The target is an exonuclease domain protein from Gammaproteobacteria.

Target sequence: MGGWFDTSLTLARRWLNLEQGNRGLALAAQPCLAIDLELTGLDPRRDHIVSMGWVPIVGREILLADARYLLVRPPISVGQSAIYHGVHDRDLAEASALEEALLALQQAAEGAVLVAHHSAIERAFLDRACHQVLGKRAPWRFIDTLRLELHQIRQRGGEPNDDGLTLARCLARHRLPPCPQHHALEDAYGCALLLLAQTRPDTPLAHLLSLSR

Starting binder sequence: MKARELLRRVYAEVPDVDEAVAEADRLLDEHHPDLPPEQRRILLLLFRRQFEYGPGDEAEQRERDRYIDQIDA

Modelled complex:
């Protein structure tokens, strides 16, 4: 019985979806997860994830109590000590298997858009890692703070200099303190601060995703 | 000792940033041994930034104060 009542609910649902699509979901209404990976290099076919750091952003608040840092165990062929600088032996013994780390990320990122600085790198490594250990592609959409910054510089008629789009240079341009040590958790926090400086609460999510492709 | 008070004292009394961070780390371990390592790392990052660059923008100040209040609750 596809009666009048069923048809009316379908039309109302379609109208609400069209209104949401036309106005676009505001960034402030979308949970985000700022993430950074420490890697052995830039080739996802031969290099490995060494650590992951993330902080949630909800309602334009960075939720530091929910921040996470995970050391990731290397494949058996590489050995642990060659990869981990400045990490105590006890911390290495507590490193996560790659599958555990990806499942933790999946849980933390439920309903969220990931935010990364130069997100193509994170996506490539996460996609390969998910394929290798979970048998499926990485499910996440990304906002790319590097590409947002490039867009803003060009909107003002400029171009960045040689390294003007590193996380440190972007933070400095927004008068935010740099993160001089290369630690995934600290860089994820810096990336979260940068996103908030680059955007307003009402910035459309779709715009940020389009720029981040 | 509360995290807010120990950080304020170290900030006031230790002029070298690396020594101040090391002393703050030691005092947090002594007085807040149950603080998770990730949360301690972020707190020390915020302390170092405050030492080197001042209080930061409104978002960073609000998150730092909220976090310290949670630790001291």
């Amino acid at each position: 019985m596809g009666g009048w009542f069923d048809t009316s609910l379908t039309l109302a649902r379609r109208w609400l979806n069209l209104e949401q699509g036309n106005r676009g979901l505001a960034l402030a209404a979308q949970p985000c997860l700022a993430i950074d990976l420490e890697l052995t290099g830039l080739d996802p076919r031969r290099d490995h994830i060494v650590s992951m750091g993330w902080v949630p952003i909800v309602g334009r608040e960075i939720l530091l109590a929910d921040a996470r840092y995970l050391l990731v165990r290397p494949p058996i062929s590489v050995g642990q000590s060659a990869i981990y600088h400045g990490v105590h032996d006890r911390d290495l013994a507590e490193a996560s298997a790659l599958e555990e780390a990806l499942l933790a990320l999946q849980q933390a990122a439920e309903g969220a858009v990931l935010v990364a600085h130069h997100s193509a790198i994170e996506r490539a490594f996460l996609d390969r890692a998910c394929h290798q250990v979970l048998g499926k592609r990485a499910p996440w959409r990304f906002i790319d703070t590097l590409r947002l910054e490039l867009h803003q510089i060009r909107q003002r008629g400029g171009e960045p200099n040689d390294d003007g789009l590193t996380l440190a240079r972007c933070l400095a341009r927004h008068r935010l303190p740099p993160c001089p040590q290369h630690h995934a958790l600290e860089d994820a926090y810096g990336c979260a601060l940068l996103l908030l400086a680059q955007t307003r609460p009402d910035t459309p999510l779709a715009h940020l995703l389009s720029l981040s492709r | 000792m509360k995290a807010r008070e120990l950080l304020r004292r170290v900030y006031a009394e230790v002029p070298d940033v690396d020594e101040a961070v090391a002393e703050a780390d030691r005092l947090l371990d002594e007085h807040h041994p149950d603080l998770p390592p990730e949360q301690r790392r972020i707190l020390l990052l915020l302390f170092r930034r405050q030492f080197e660059y001042g209080p930061g923008d409104e978002a960073e100040q609000r998150e730092r104060d909220r976090y310290i209040d949670q630790i001291d609750a």

All structures and binding outcomes here are computed predictions, not measurements.

## Candidate 1

Together, Arg41His, Ile42Met and Tyr53Ile leave the binder's predicted affinity about the same. All three sit on helix 3. Arg41 forms a salt bridge with the target's Glu186 and a hydrogen bond with its His183, while histidine still touches both and hydrogen-bonds to Glu186. The new Met42 keeps contact with target Leu64 and Leu185 and adds Tyr189, and isoleucine at 53 rests on target Pro177 and Pro178 as tyrosine does. Each replacement seems to cover much of the old job. The starting design remains the parent, meaning the best design so far.

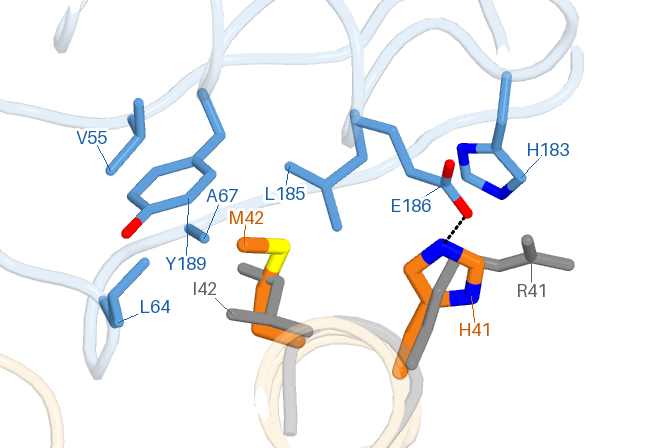
Arg41His and Ile42Met near target Leu64, His183, Leu185 and Glu186, with old side chains in gray, new ones in orange and target residues in blue. The close-ups each come from a single predicted structure, whose polar contacts are dashed; the text follows the consensus of the predictions, so the two can differ.

## Candidate 2

Benchmarked against the parent, the Leu45His and Tyr53Pro variant ranks lower for predicted binding. The parent's Leu45 lies against target Glu186, and its Tyr53 covers the target's proline pair. The variant cannot be placed reliably, so its contacts are unknown. Proline may distort helix 3, or histidine may be too polar for the leucine's spot. Neither edit is kept.

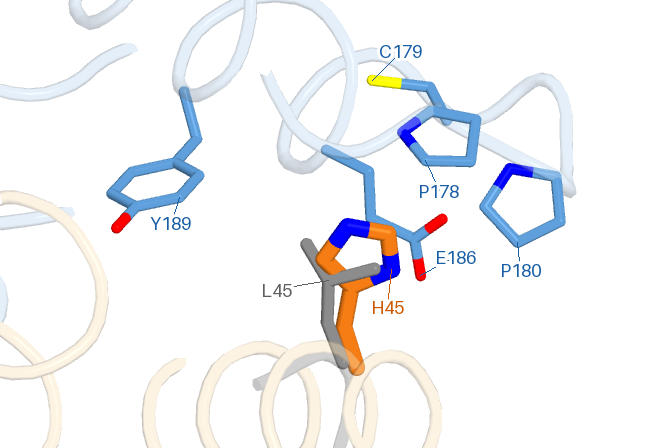
Leu45His, with target Pro178, Cys179, Glu186 and Tyr189.

## Candidate 3

After Glu38Asp and Arg41Met, predicted binding is reduced. In the parent, Glu38 on helix 3 leans on target Arg68, Tyr69 and Leu185. No trustworthy complex emerges for the variant, but aspartate has less reach and methionine cannot form a salt bridge with target Glu186. Either could matter, and the parent stays.

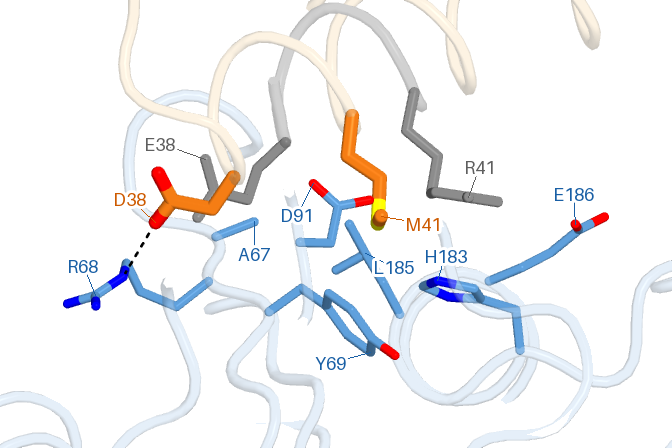
Glu38Asp and Arg41Met, with target Arg68, Tyr69, His183 and Glu186.

## Candidate 4

If the binder is edited by Ile42Val and Tyr53His, it is expected to bind less strongly. The parent uses these positions to cover nonpolar target surface, Leu64 and Leu185 at one end and Pro177 and Pro178 at the other. Smaller side chains plausibly cover less of it, although the variant's placement is too uncertain to confirm that. Both edits are dropped.

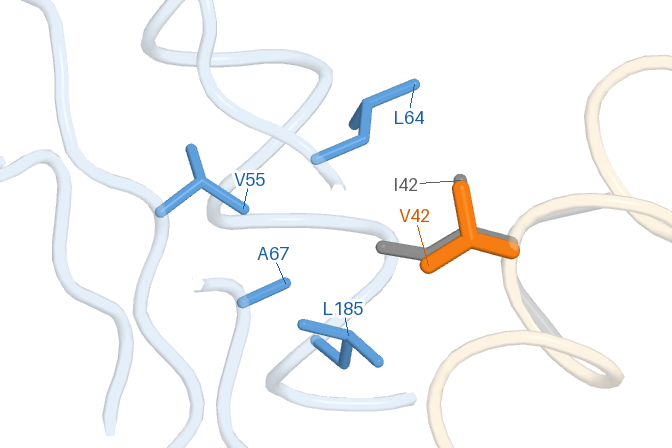
Ile42Val overlaid on the parent's pose, with target Val55, Leu64, Ala67 and Leu185.

## Candidate 5

Within the binder, Glu38Gln and Arg41Thr decrease predicted affinity. Glutamine removes a negative charge beside target Arg68, and threonine is probably too short to inherit arginine's bonds to target His183 and Glu186. With no dependable pose, this is only inference, though it fits the tolerated histidine at 41, which keeps a polar link to Glu186. The parent is unchanged.

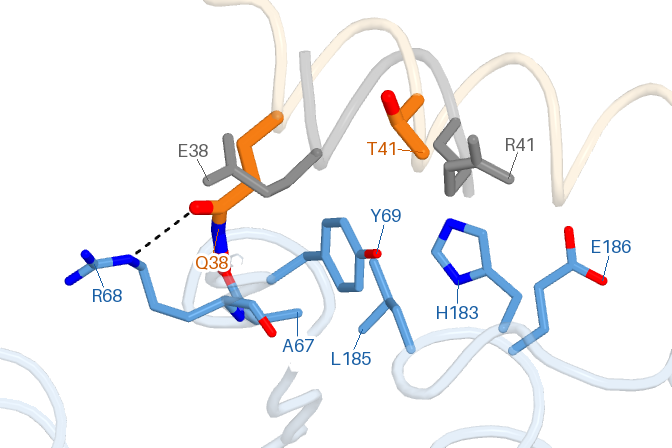
Glu38Gln and Arg41Thr, with target Arg68, Tyr69, His183 and Glu186.

## Candidate 6

Compared with the parent, the Arg49Tyr and Glu60Ile variant ranks far higher for predicted binding. On helix 3, Arg49 touches target Pro177 and hydrogen-bonds to its backbone. Tyrosine instead spreads across target Leu176, Pro177 and Pro178 and bonds to the backbone of Arg175. On helix 4, Glu60 only grazes the target, whereas isoleucine settles against its Pro177 and Leu193.

Replacing a carboxylate with a hydrocarbon beside a nonpolar patch makes chemical sense, but this candidate cannot divide the credit. Both edits go into the new parent.

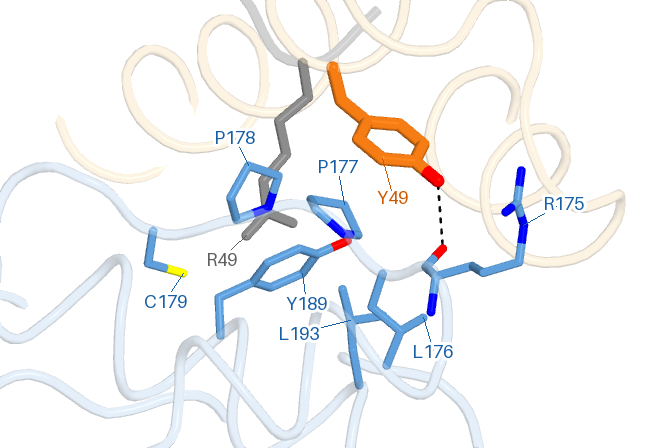
Arg49Tyr, with target Arg175, Leu176, Pro177 and Pro178.

## Candidate 7

Modelled binding after Tyr49Phe, Ile60Trp and Glu63Thr is sharply reduced. Without its hydroxyl, the ring at 49 loses the bond to target Arg175 and touches only Pro177. Tryptophan meets the same target residues as isoleucine, and Thr63 on helix 4 picks up target Leu64. Elsewhere, binder Arg66 and Tyr67 lose hydrogen bonds to target Ile62 and Tyr189, respectively. The missing hydroxyl may hurt, or the bulky tryptophan may nudge helix 4. None of the edits is kept.

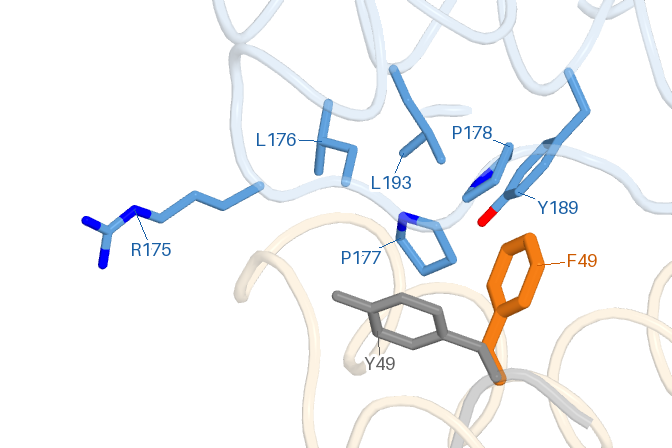
Tyr49Phe, with target Arg175, Leu176, Pro177 and Pro178.

## Candidate 8

With Glu38Arg, Ile42Ala and Glu63Asp, the binder is predicted to bind much less strongly. The parent's Glu63 hardly reaches the target, so the other edits are easier to suspect. Arginine at 38 would put a positive charge beside target Arg68, and alanine at 42 would give up most of the contact with target Leu64, Leu185, Glu186 and Tyr189. There is no reliable structure to check this against, and the parent stands.

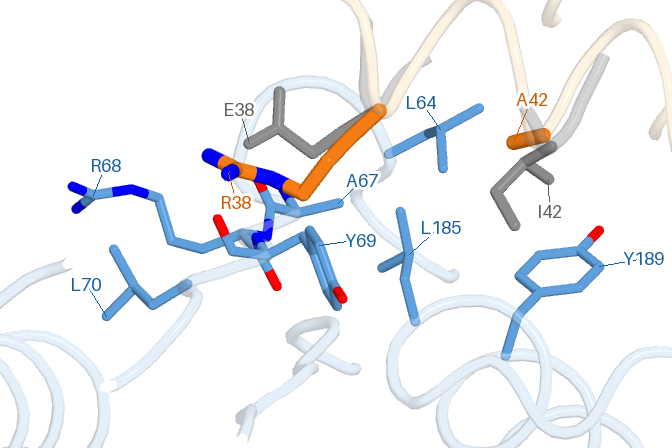
Glu38Arg and Ile42Ala overlaid on the parent's pose, with target Leu64, Arg68, Tyr69 and Leu185.

## Candidate 9

The Glu38Ala and Tyr49Arg edits greatly decrease the binder's computed affinity. The parent's Glu38 touches target Ala67, Arg68, Tyr69 and Leu185 and hydrogen-bonds to the Tyr69 backbone, while alanine retains only Arg68. Arginine at 49 contacts target Pro177 and Tyr189 and bonds to the backbone of Pro178 instead of Arg175. The binder also shifts, and its Ile60 leaves target Pro177. New backbone hydrogen bonds from binder Gln39 apparently do not compensate, and both edits are set aside.

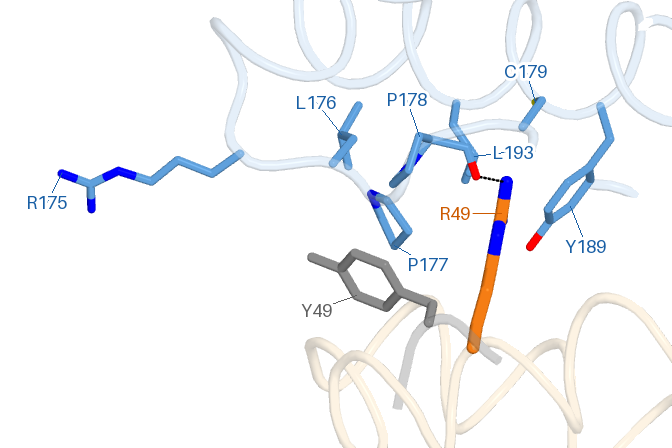
Tyr49Arg, with target Arg175, Pro177, Pro178 and Tyr189.

## Candidate 10

Against the parent, the Glu38Ala, Ile42Leu and Tyr49Arg variant ranks lower for predicted binding. Binder Ala38 and Arg49 make the same contacts as in candidate 9, and Leu42 sits on target Leu185 and Tyr189 without isoleucine's contacts to Leu64 and Glu186. Only Ile42Leu separates the two candidates, and this drop is smaller, which suggests leucine helps in this background. The contacts do not make the reason clear. The parent stays.

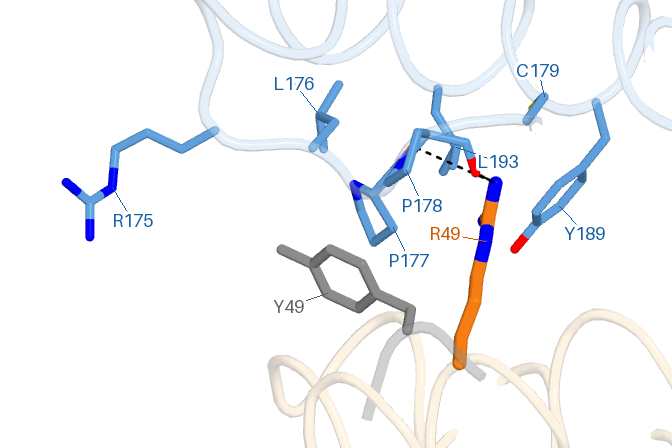
Tyr49Arg, with target Leu176, Pro177, Pro178 and Tyr189.

## Candidate 11

Following Gln39Asp and Glu63Tyr, predicted binding falls steeply. The parent's Gln39, on helix 3, lies against target Leu64 and Ala65, and in several other models it hydrogen-bonds to that loop's backbone. Aspartate is shorter and cannot donate such bonds, while tyrosine at 63 might crowd target Ile62 or Tyr189. The variant has no well-defined pose, so both ideas remain guesses. Neither edit carries forward.

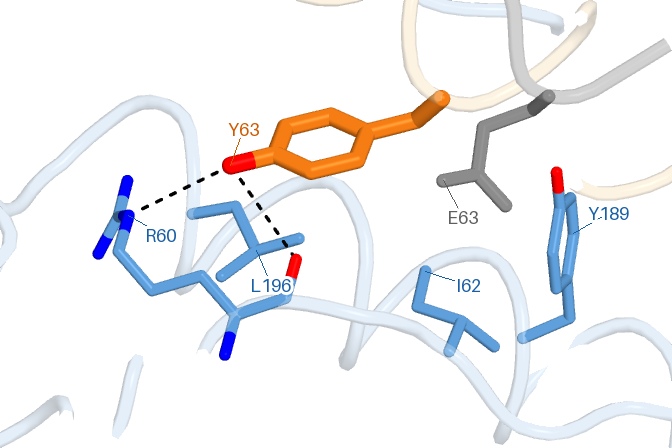
Glu63Tyr, with target Arg60, Ile62, Tyr189 and Leu196.

## Candidate 12

If the binder takes Glu38Trp and Arg41Ser, it is expected to bind far more weakly. Tryptophan probably cannot reproduce glutamate's bond to the target's Tyr69 backbone, and serine lacks the length and charge to pair with target Glu186. The new contacts cannot be read with confidence, as with every candidate that changes 38 and 41 together. The parent is retained.

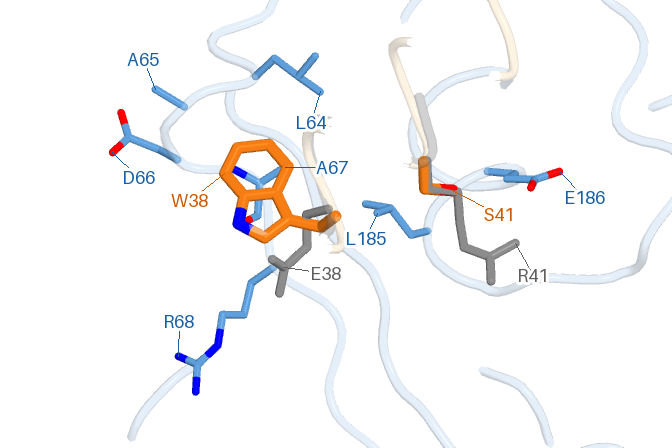
Glu38Trp and Arg41Ser overlaid on the parent's pose, with target Ala67, Arg68, Leu185 and Glu186.

## Candidate 13

Within the binder, Gln39Met, Leu45Ile and Arg66Lys strongly decrease predicted affinity. The local changes look mild: methionine keeps target Leu64 but loses Ala65, isoleucine still meets Glu186, and lysine keeps the Ile62 backbone bond while forming a salt bridge with Glu61. Farther off, binder Glu38 stops packing against target Tyr69, and binder Tyr49 and Tyr53 come off target Pro178. Helix 3 may seat less well, but the contacts do not fully explain so large a loss. The edits are discarded.

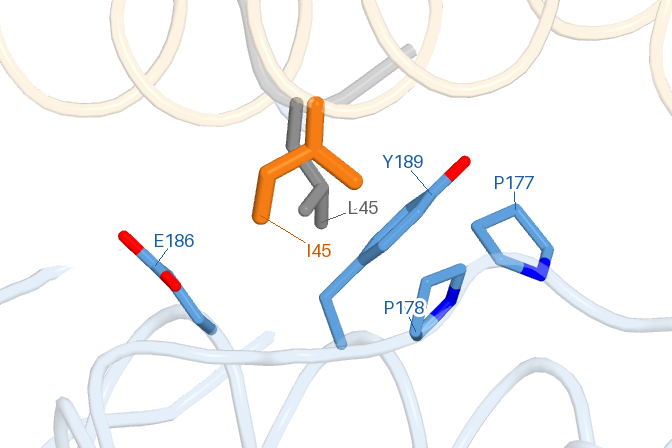
Leu45Ile, with target Pro177, Pro178, Glu186 and Tyr189.

## Candidate 14

Benchmarked against the parent, the Ile42Leu, Tyr49Arg and Tyr67Leu variant ranks higher for predicted binding. Leucine at 42 keeps target Leu64, Leu185 and Tyr189 and lets go of Glu186. Arginine at 49 gives up tyrosine's broad contact but holds target Pro177 and bonds to the Pro178 backbone. On helix 4, leucine at 67 loses tyrosine's hydrogen bond to target Tyr189 and rests on Leu64 and Ala65.

The pose shifts too. Binder Glu38 gains a salt bridge with target Arg68, and binder Gln39 bonds to the backbone of target Leu64 and Ala65. Candidate 10 shares Leu42 and Arg49, so keeping Glu38, adding Leu67 or both likely make the difference. This variant becomes the parent.

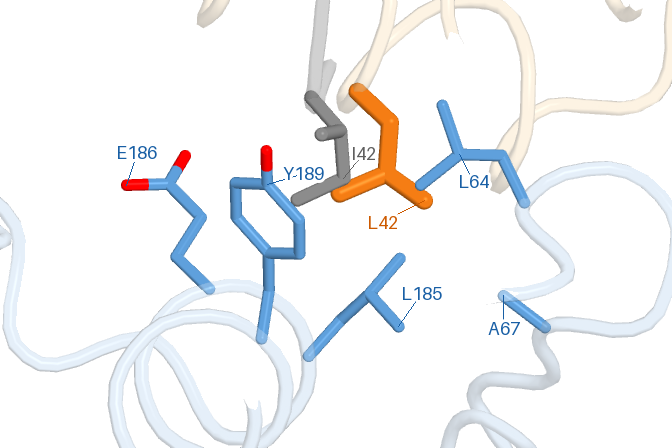
Ile42Leu, with target Leu64, Leu185, Glu186 and Tyr189.

## Candidate 15

Computed binding after Glu38Ala and Ile60Glu is reduced. Alanine still touches target Arg68 but loses the salt bridge and the Tyr69 backbone bond. Glutamate at 60 gives up target Leu193 and only brushes Tyr189. Either loss could account for the decline, and neither edit is kept.

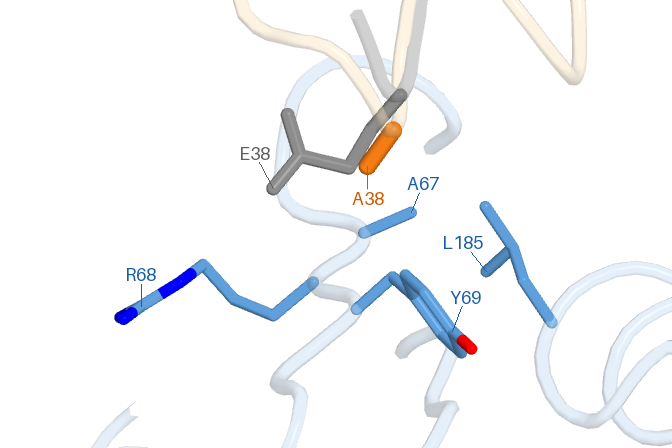
Glu38Ala, with target Ala67, Arg68, Tyr69 and Leu185.

## The resulting design

The best design overall is candidate 14, which ranks far above the start for predicted binding and has a confidently modelled interface. It carries Ile42Leu, Glu60Ile and Tyr67Leu, with position 49 back at its original arginine.

Final binder sequence: MKARELLRRVYAEVPDVDEAVAEADRLLDEHHPDLPPEQRRLLLLLFRRQFEYGPGDEAIQRERDRLIDQIDA

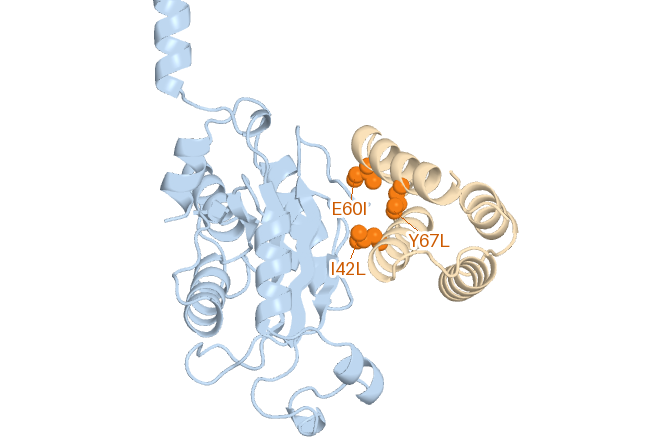
The whole final complex, with the target in pale blue, the binder in pale orange and the side chains that differ from the start as orange spheres.

For this target, the predictions favor a nonpolar center with polar anchors around it. Binder leucines at 42, 45 and 46 gather around target Tyr189, with Leu42 also reaching target Leu64 and Leu185. Medium-sized aliphatic side chains at 60 and 67 extend that cover to target Leu193 and Ala65. The target's Pro177 and Pro178 suit a sizeable packing residue at binder position 53, plus a tyrosine or arginine at 49 that can hydrogen-bond to the loop's backbone.

The favored anchors are glutamate at 38 for target Arg68 and Tyr69, glutamine at 39 for the backbone around target Ala65, and a hydrogen-bond donor with enough reach, such as arginine, at 41 for target Glu186. Binder Arg62 and Arg66 pair with target Glu61 at the edge.

The predictions argue against shortening 38, 41 or 42 to small residues, removing the charge at 38, placing an acid at 39 or 60, and putting proline in helix 3. Each of those edits comes bundled with others, so treat them as cautions rather than isolated effects.